Q: What are the two sequences?

A: The target is a bacterial deaminase/reductase, possibly one domain of it: MKTEKSRITIHMVSSLDGFIAKKDGSVSWMHSKDTYEKGVELTKEYIAKFLESIDCYIMGSRTYEHAIELGWPYGEIPVFVLTNRNLKTDKKSVQFLSGDLNEIVSDRLKTQYENIWMVGGTMLTKEFLRLGLADEINITIIPTLLGSGTLFFDYIEKEISLHLKDVTAFKDGMVEIVYQIKKE

The starting design is a 66-residue minibinder: MNIAEFAFLFKYRLRVYGTDIESLEKRLKILEKLAEKYKDNPKMYNFAKNLIEFVKEFIEEVKEEQ

Backbone model:
Amino acid sequence: MKTEKSRITIHMVSSLDGFIAKKDGSVSWMHSKDTYEKGVELTKEYIAKFLESIDCYIMGSRTYEHAIELGWPYGEIPVFVLTNRNLKTDKKSVQFLSGDLNEIVSDRLKTQYENIWMVGGTMLTKEFLRLGLADEINITIIPTLLGSGTLFFDYIEKEISLHLKDVTAFKDGMVEIVYQIKKE
Amino acid sequence: MNIAEFAFLFKYRLRVYGTDIESLEKRLKILEKLAEKYKDNPKMYNFAKNLIEFVKEFIEEVKEEQ
Repeated sequence: MKTEKSRITIHMVSSLDGFIAKKDGSVSWMHSKDTYEKGVELTKEYIAKFLESIDCYIMGSRTYEHAIELGWPYGEIPVFVLTNRNLKTDKKSVQFLSGDLNEIVSDRLKTQYENIWMVGGTMLTKEFLRLGLADEINITIIPTLLGSGTLFFDYIEKEISLHLKDVTAFKDGMVEIVYQIKKE
Repeated sequence: MNIAEFAFLFKYRLRVYGTDIESLEKRLKILEKLAEKYKDNPKMYNFAKNLIEFVKEFIEEVKEEQ
């Protein structure tokens, strides 16, 4: 029933030069001290609308386990953990799925959810790109050059065309860009 | 794990839902125990320390609004 509005969005946050972490694991660089007077203000109301727009999250098991330990940042929004491991949870918003990714996407995700966010890890994200299962990229760029660290995309081994859907600049110098991924 | 994306959502949820000082201080204690657990794992230690810093800064913001 519900296919043309459903989308899987890769959510990325990185430095301008494409890194998602320093080599030492620090994210201190995500504390922007910049100012851009023309930018959109990140009010509590703006952020709340941003969080509420996400209908579900998908992730790998390592991302799930780290989120449990570090402090669950997904609220009560449905979360699907794609894993062959036998994991258990007392979070009623969490389900563990295994099997063919094409079937999971077509039968479980796109039939029920419109705004589906892929939040990692890197290997699962690359597999979604390789299989043509990702529809959009939403990237937030922090106004910093890190110079080295962990790349979000190391090498995806093909050129993929994108269509620009939206750009938002914020008062703290962050830039959000939404791209649609063009299918072959 | 994409730690930048995790930290981004962590900070966003903190700003929207983290208005209770007592709950924020409980979260801070959990993170401090986690940092001690990872003191021999530099990457996890540094990441936990950054989350602690974010919570401490937010606690001060909430106190200033009261």

Q: Where do they meet?

A: The binder's first helix lies along target strand residues H11 and V13, helical residues I47, F50 and L51, and the P73 loop. Its second and third helices meet target L70, and the third also reaches the D24–S28 stretch. All structures and outcomes here are computed, not measured. Each round is compared with the best design so far, the reference.

Q: Does the binder gain or lose affinity with E5T?

A: Neither; predicted affinity is unchanged, and the reference stays. In helix one, glutamate hydrogen-bonds to target H11 and packs against H11 and V119. Threonine keeps that packing and bonds to H11's backbone instead, apparently an even trade.

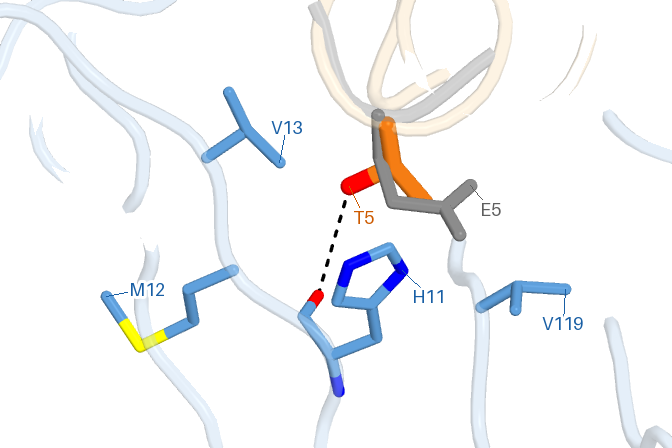
E5T beside target H11 and V119, with the old side chain gray, the new one orange and target residues blue. In every panel, a dashed line is a polar contact in that particular model; the text counts only contacts that most of the models share.

Q: What happens when the binder carries N2G, L9E and F54L?

A: Binding probably deteriorates, so all are dropped. Glycine in the opening loop loses target I20 and F152, and leucine in helix three loses V27. In helix one, E9 gains a hydrogen bond to target Y57, but burying a charge may be costly. No substitution can be blamed alone.

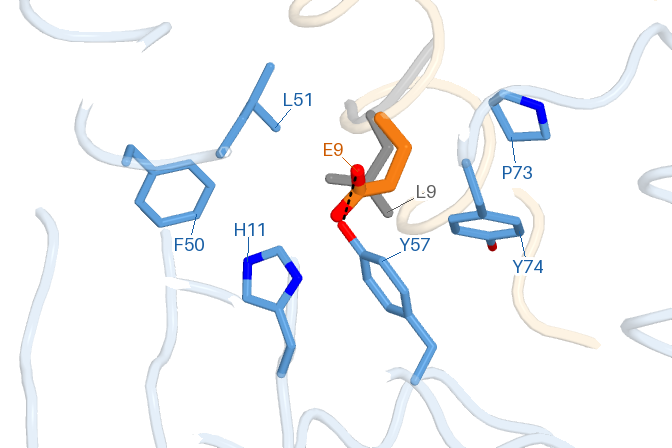
L9E with target H11, Y57 and Y74.

Q: Does R13F strengthen, weaken or preserve binding?

A: It weakens it greatly, by this estimate, and is set aside. In helix one, arginine packs against target P73 and Y74 and hydrogen-bonds to P73's backbone. Phenylalanine cannot make that bond, which may matter in this design, but the variant has no reliable placement to inspect.

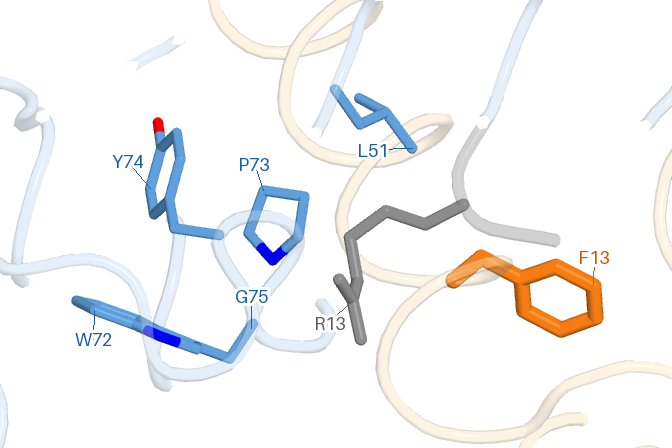
R13F, laid onto the earlier design's pose, near target P73 and Y74.

Q: Do I3P, E5T and Y12R make this a weaker binder?

A: Not weaker; stronger, as modelled, and this becomes the reference. All lie in helix one. Proline, often comfortable at a helix's start, keeps target A21 and trades G25 and V27 for I20. T5 again bonds to H11's backbone, while R12 keeps I47 and F50 but loses L51. E5T alone was neutral, suggesting that the other substitutions, or the combination, matter.

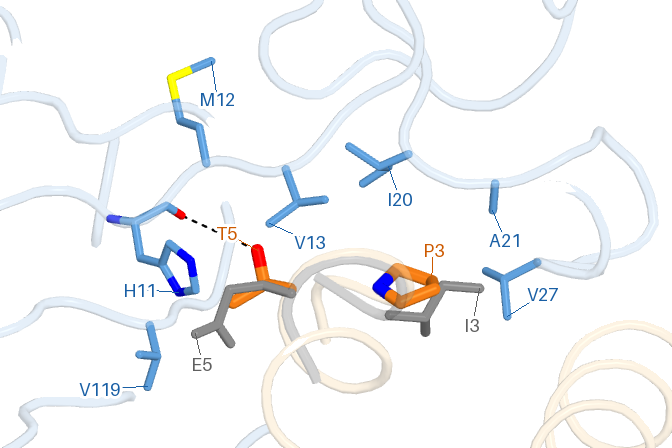
E5T and I3P with target H11, I20, A21 and V119.

Q: Your verdict on M1Q with T5S: tighter, looser or the same?

A: The same, in prediction, so the reference holds. Glutamine at the binder's tip adds a hydrogen bond to target H66. S5 bonds to H11 but, lacking threonine's methyl, stops packing against H11 and V119. Gain and loss may cancel.

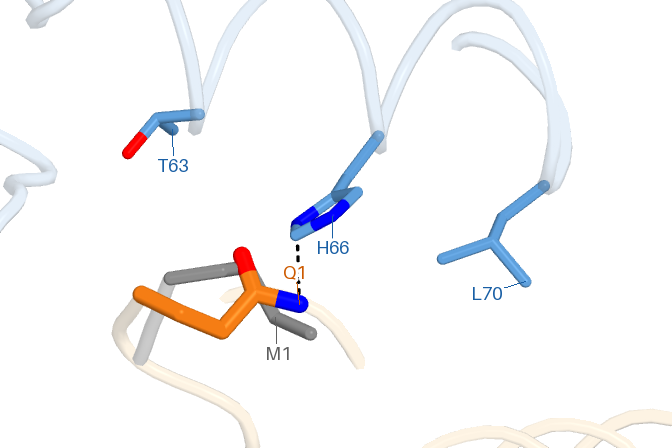
M1Q near target H66 and L70.

Q: Is affinity gained or lost with A4G and L51V?

A: Predicted affinity falls sharply, and both are discarded. A4, in helix one, nestles against target V13, I20 and W29, with a backbone hydrogen bond to I20. Glycine loses that bond and only grazes the site. V51, in helix three, still meets target L70. The missing methyl and glycine's flexibility are the likelier cause, though not isolated.

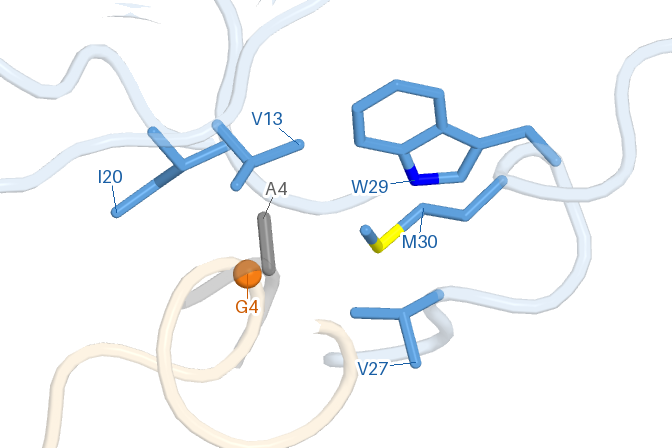
A4G among target V13, I20, W29 and M30.

Q: How does binding respond to L34A and K43Q?

A: It probably improves, and the pair enters the reference. Alanine in helix two largely withdraws from target E69 and L70, while binder Y38 gains packing on both and K37 on E69. In helix three, glutamine keeps target D24 and G25 and adds a hydrogen bond to K23's backbone. Either the closer seating or that bond could help.

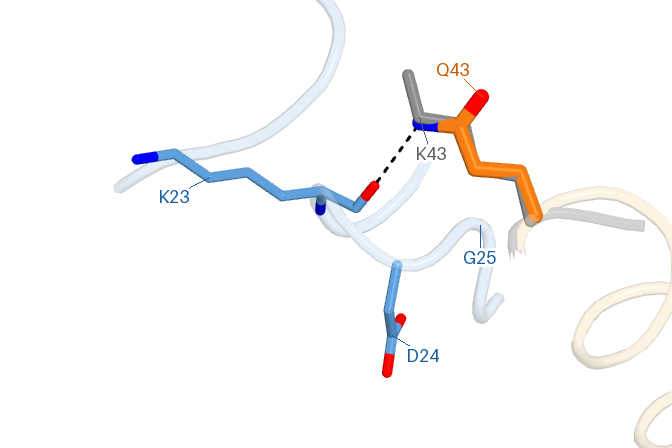
K43Q beside target K23, D24 and G25.

Q: What is your estimate for L9M, F10A and A48S?

A: They weaken binding, by this estimate, and are not kept. In helix one, M9 swaps target Y74 for Y57, and A10 gives up phenylalanine's light touch on L70 and G71. S48, in helix three, skims L70 as alanine did. Binder T5 also loses V119, and Y38 loses L70, so thinner packing overall may be responsible.

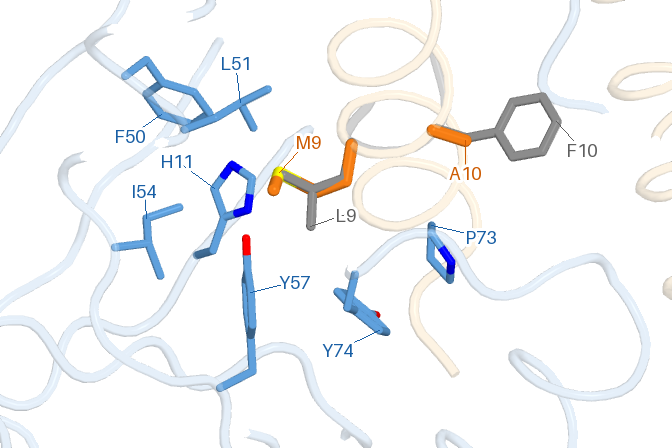
L9M and F10A with target H11, Y57, P73 and Y74.

Q: Does R13F make the present reference a weaker binder?

A: No, it is predicted to be stronger, and becomes the reference. The ring packs against target P73 and G75, giving up L51, Y74 and the bond to P73's backbone. Aromatic rings pair well with proline, yet this substitution fared badly in the starting design. Context evidently matters, perhaps through neighboring Y12R, though the contacts do not explain the reversal.

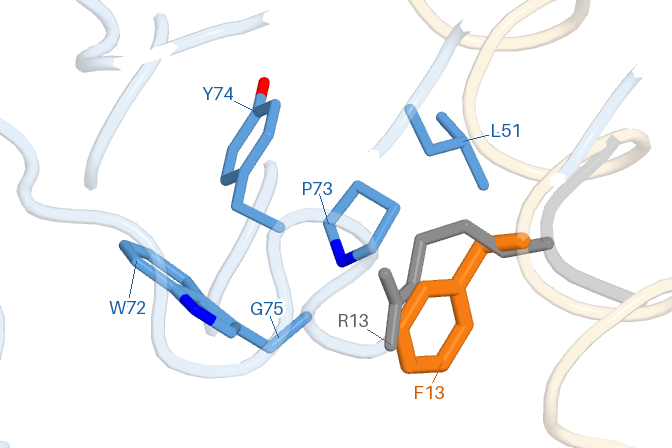
R13F beside target P73, Y74 and G75.

Q: Tighter, looser or the same with M1L?

A: The same, as computed, so methionine stays. Either greasy side chain rests against target H66 from the binder's opening loop.

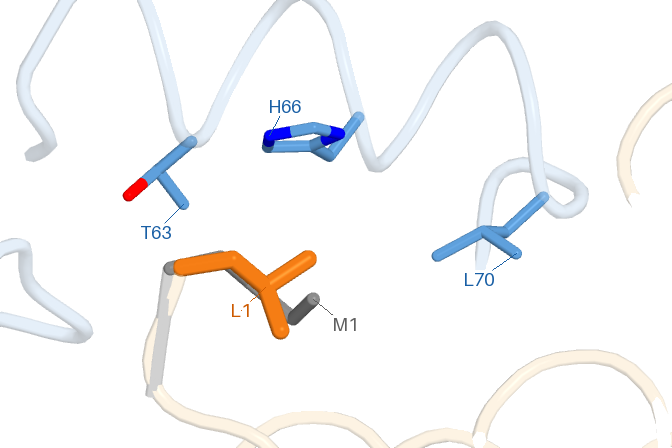
M1L near target H66 and L70.

Q: Does the K26R variant gain or lose affinity?

A: Neither is predicted, and the reference stands. This helix-two position keeps its charge, and neither residue makes lasting contact with the target.

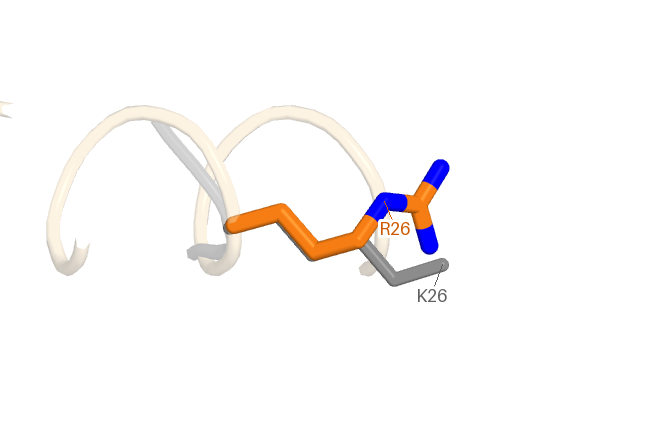
K26R, with no target residue close enough to be drawn.

Q: What happens to binding with T19D?

A: It probably stays level, so threonine remains. In the loop after helix one, it only brushes target K44. Aspartate offers an opposite charge to that lysine but forms no stable pairing.

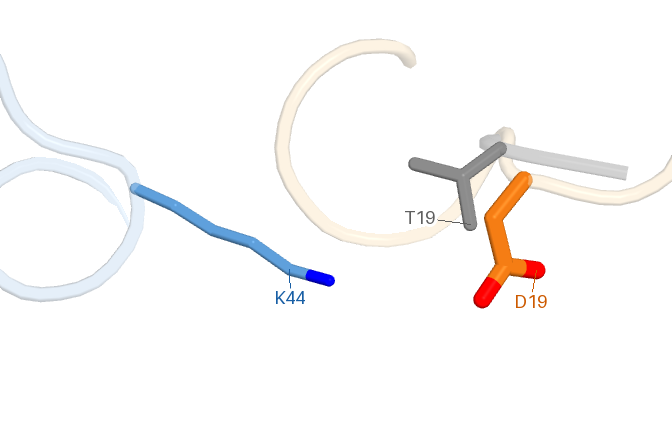
T19D near target K44.

Q: Would R15M, K37R and F54G strengthen, weaken or preserve binding?

A: Preserve it, by this estimate; none is adopted. M15, in helix one, packs against target I47, which arginine merely grazed. R37, in helix two, still touches E69 but loses the salt bridge, possibly offsetting that gain. Position 54, in helix three, has no persistent target contact before or after.

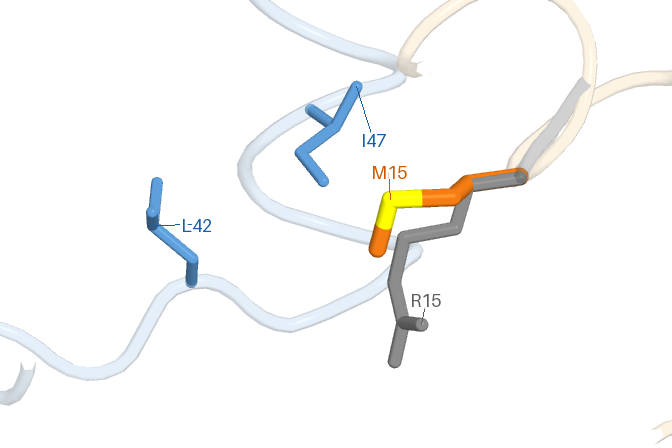
R15M near target L42 and I47.

Q: Do I30Q and A48T make a weaker binder?

A: Just an equivalent one, as modelled, leaving the reference in place. Q30, in helix two, turns a glancing contact into hydrogen bonds with the backbone of target I68 and E69, and T48 packs against L70. However, binder Y38 loses its E69 bond and L70 packing, and F10 loses P73. Contacts seem redistributed rather than improved.

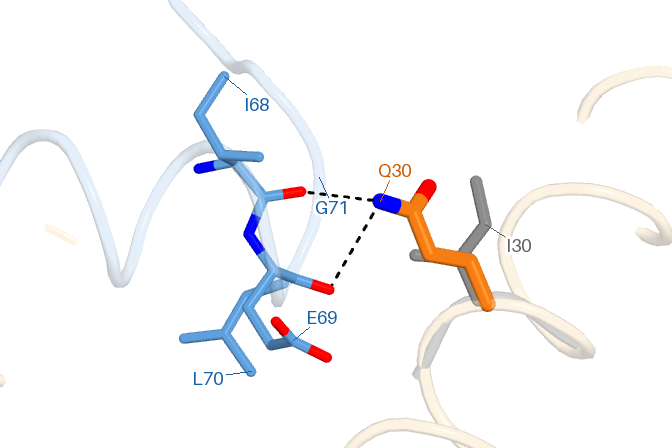
I30Q beside target I68, E69 and L70.

Q: And your verdict on L9H, F13R and N50S?

A: Looser, in prediction, so they are left out. H9 adds hydrogen bonds to target H11 and Y57, and R13 recovers its bond to P73's backbone, but in helix three S50 loses asparagine's hold on S28. Undoing R13F plausibly contributes, as may putting a polar group among aromatic residues at position 9; neither is isolated here.

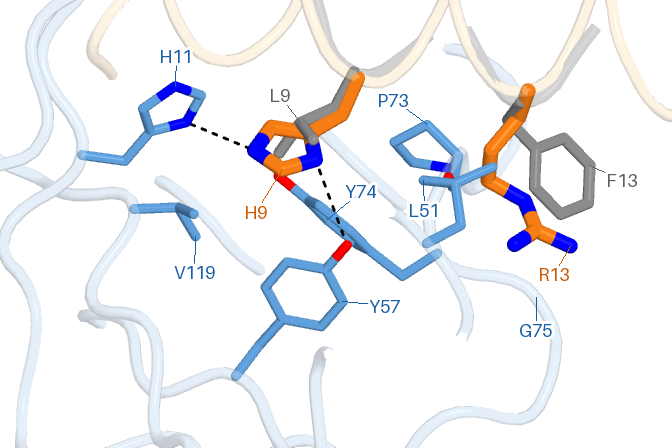
L9H and F13R with target H11, Y57, P73 and Y74.

Q: Is affinity gained or lost with P3N?

A: Neither, as computed, and proline stays. At the start of helix one, asparagine keeps target A21 and exchanges packing on I20 for a hydrogen bond to G25's backbone, seemingly of similar worth.

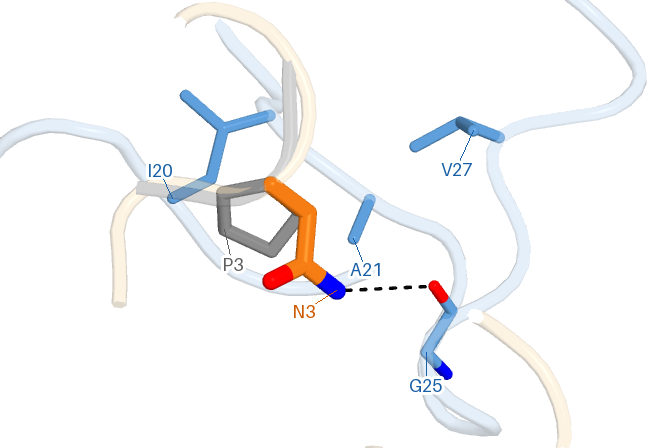
P3N near target I20, A21 and G25.

Q: Which design is best overall?

A: The one carrying I3P, E5T, Y12R, R13F, L34A and K43Q. It has a confidently modelled interface and is predicted to bind far better than the start: MNPATFAFLFKRFLRVYGTDIESLEKRLKILEKAAEKYKDNPQMYNFAKNLIEFVKEFIEEVKEEQ

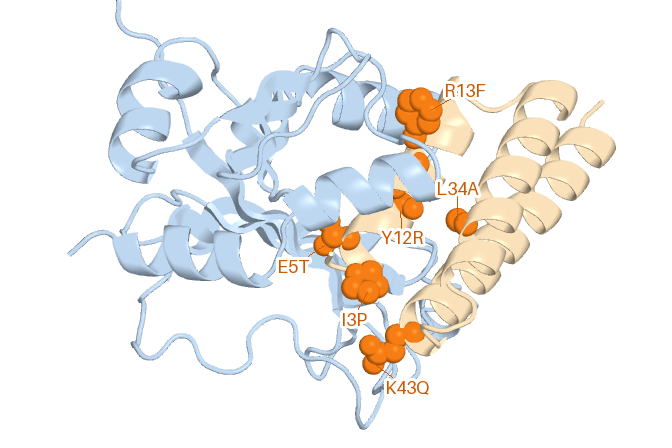
The final complex, target pale blue and binder pale orange, with side chains that differ from the start as orange spheres.

Q: What does this target want from a binder?

A: The predictions favor a largely nonpolar face on helix one: small A4 against target V13, I20 and W29, aromatic F6 against L70 and P73, F8 and L9 against H11 and F50, and V16 against I47 and L51. F13 suits target P73, but was favored only after the other substitutions. Binder F47 and L51 cover target L70, though these, like F6, F8 and V16, were never tested alone.

Around that core, the predictions favor polar partners: binder T5 for target H11, K37 and Y38 for E69, and Q43, N46 and N50 for the K23–S28 backbone, with a small residue at binder 34. Binder positions 1, 3, 19 and 26 tolerate the alternatives tried.

They argue against glycine at binder 2 or 4 and replacing L9, although that evidence comes from combined substitutions. Extra hydrogen bonds often bring no predicted gain when other contacts are lost along the way.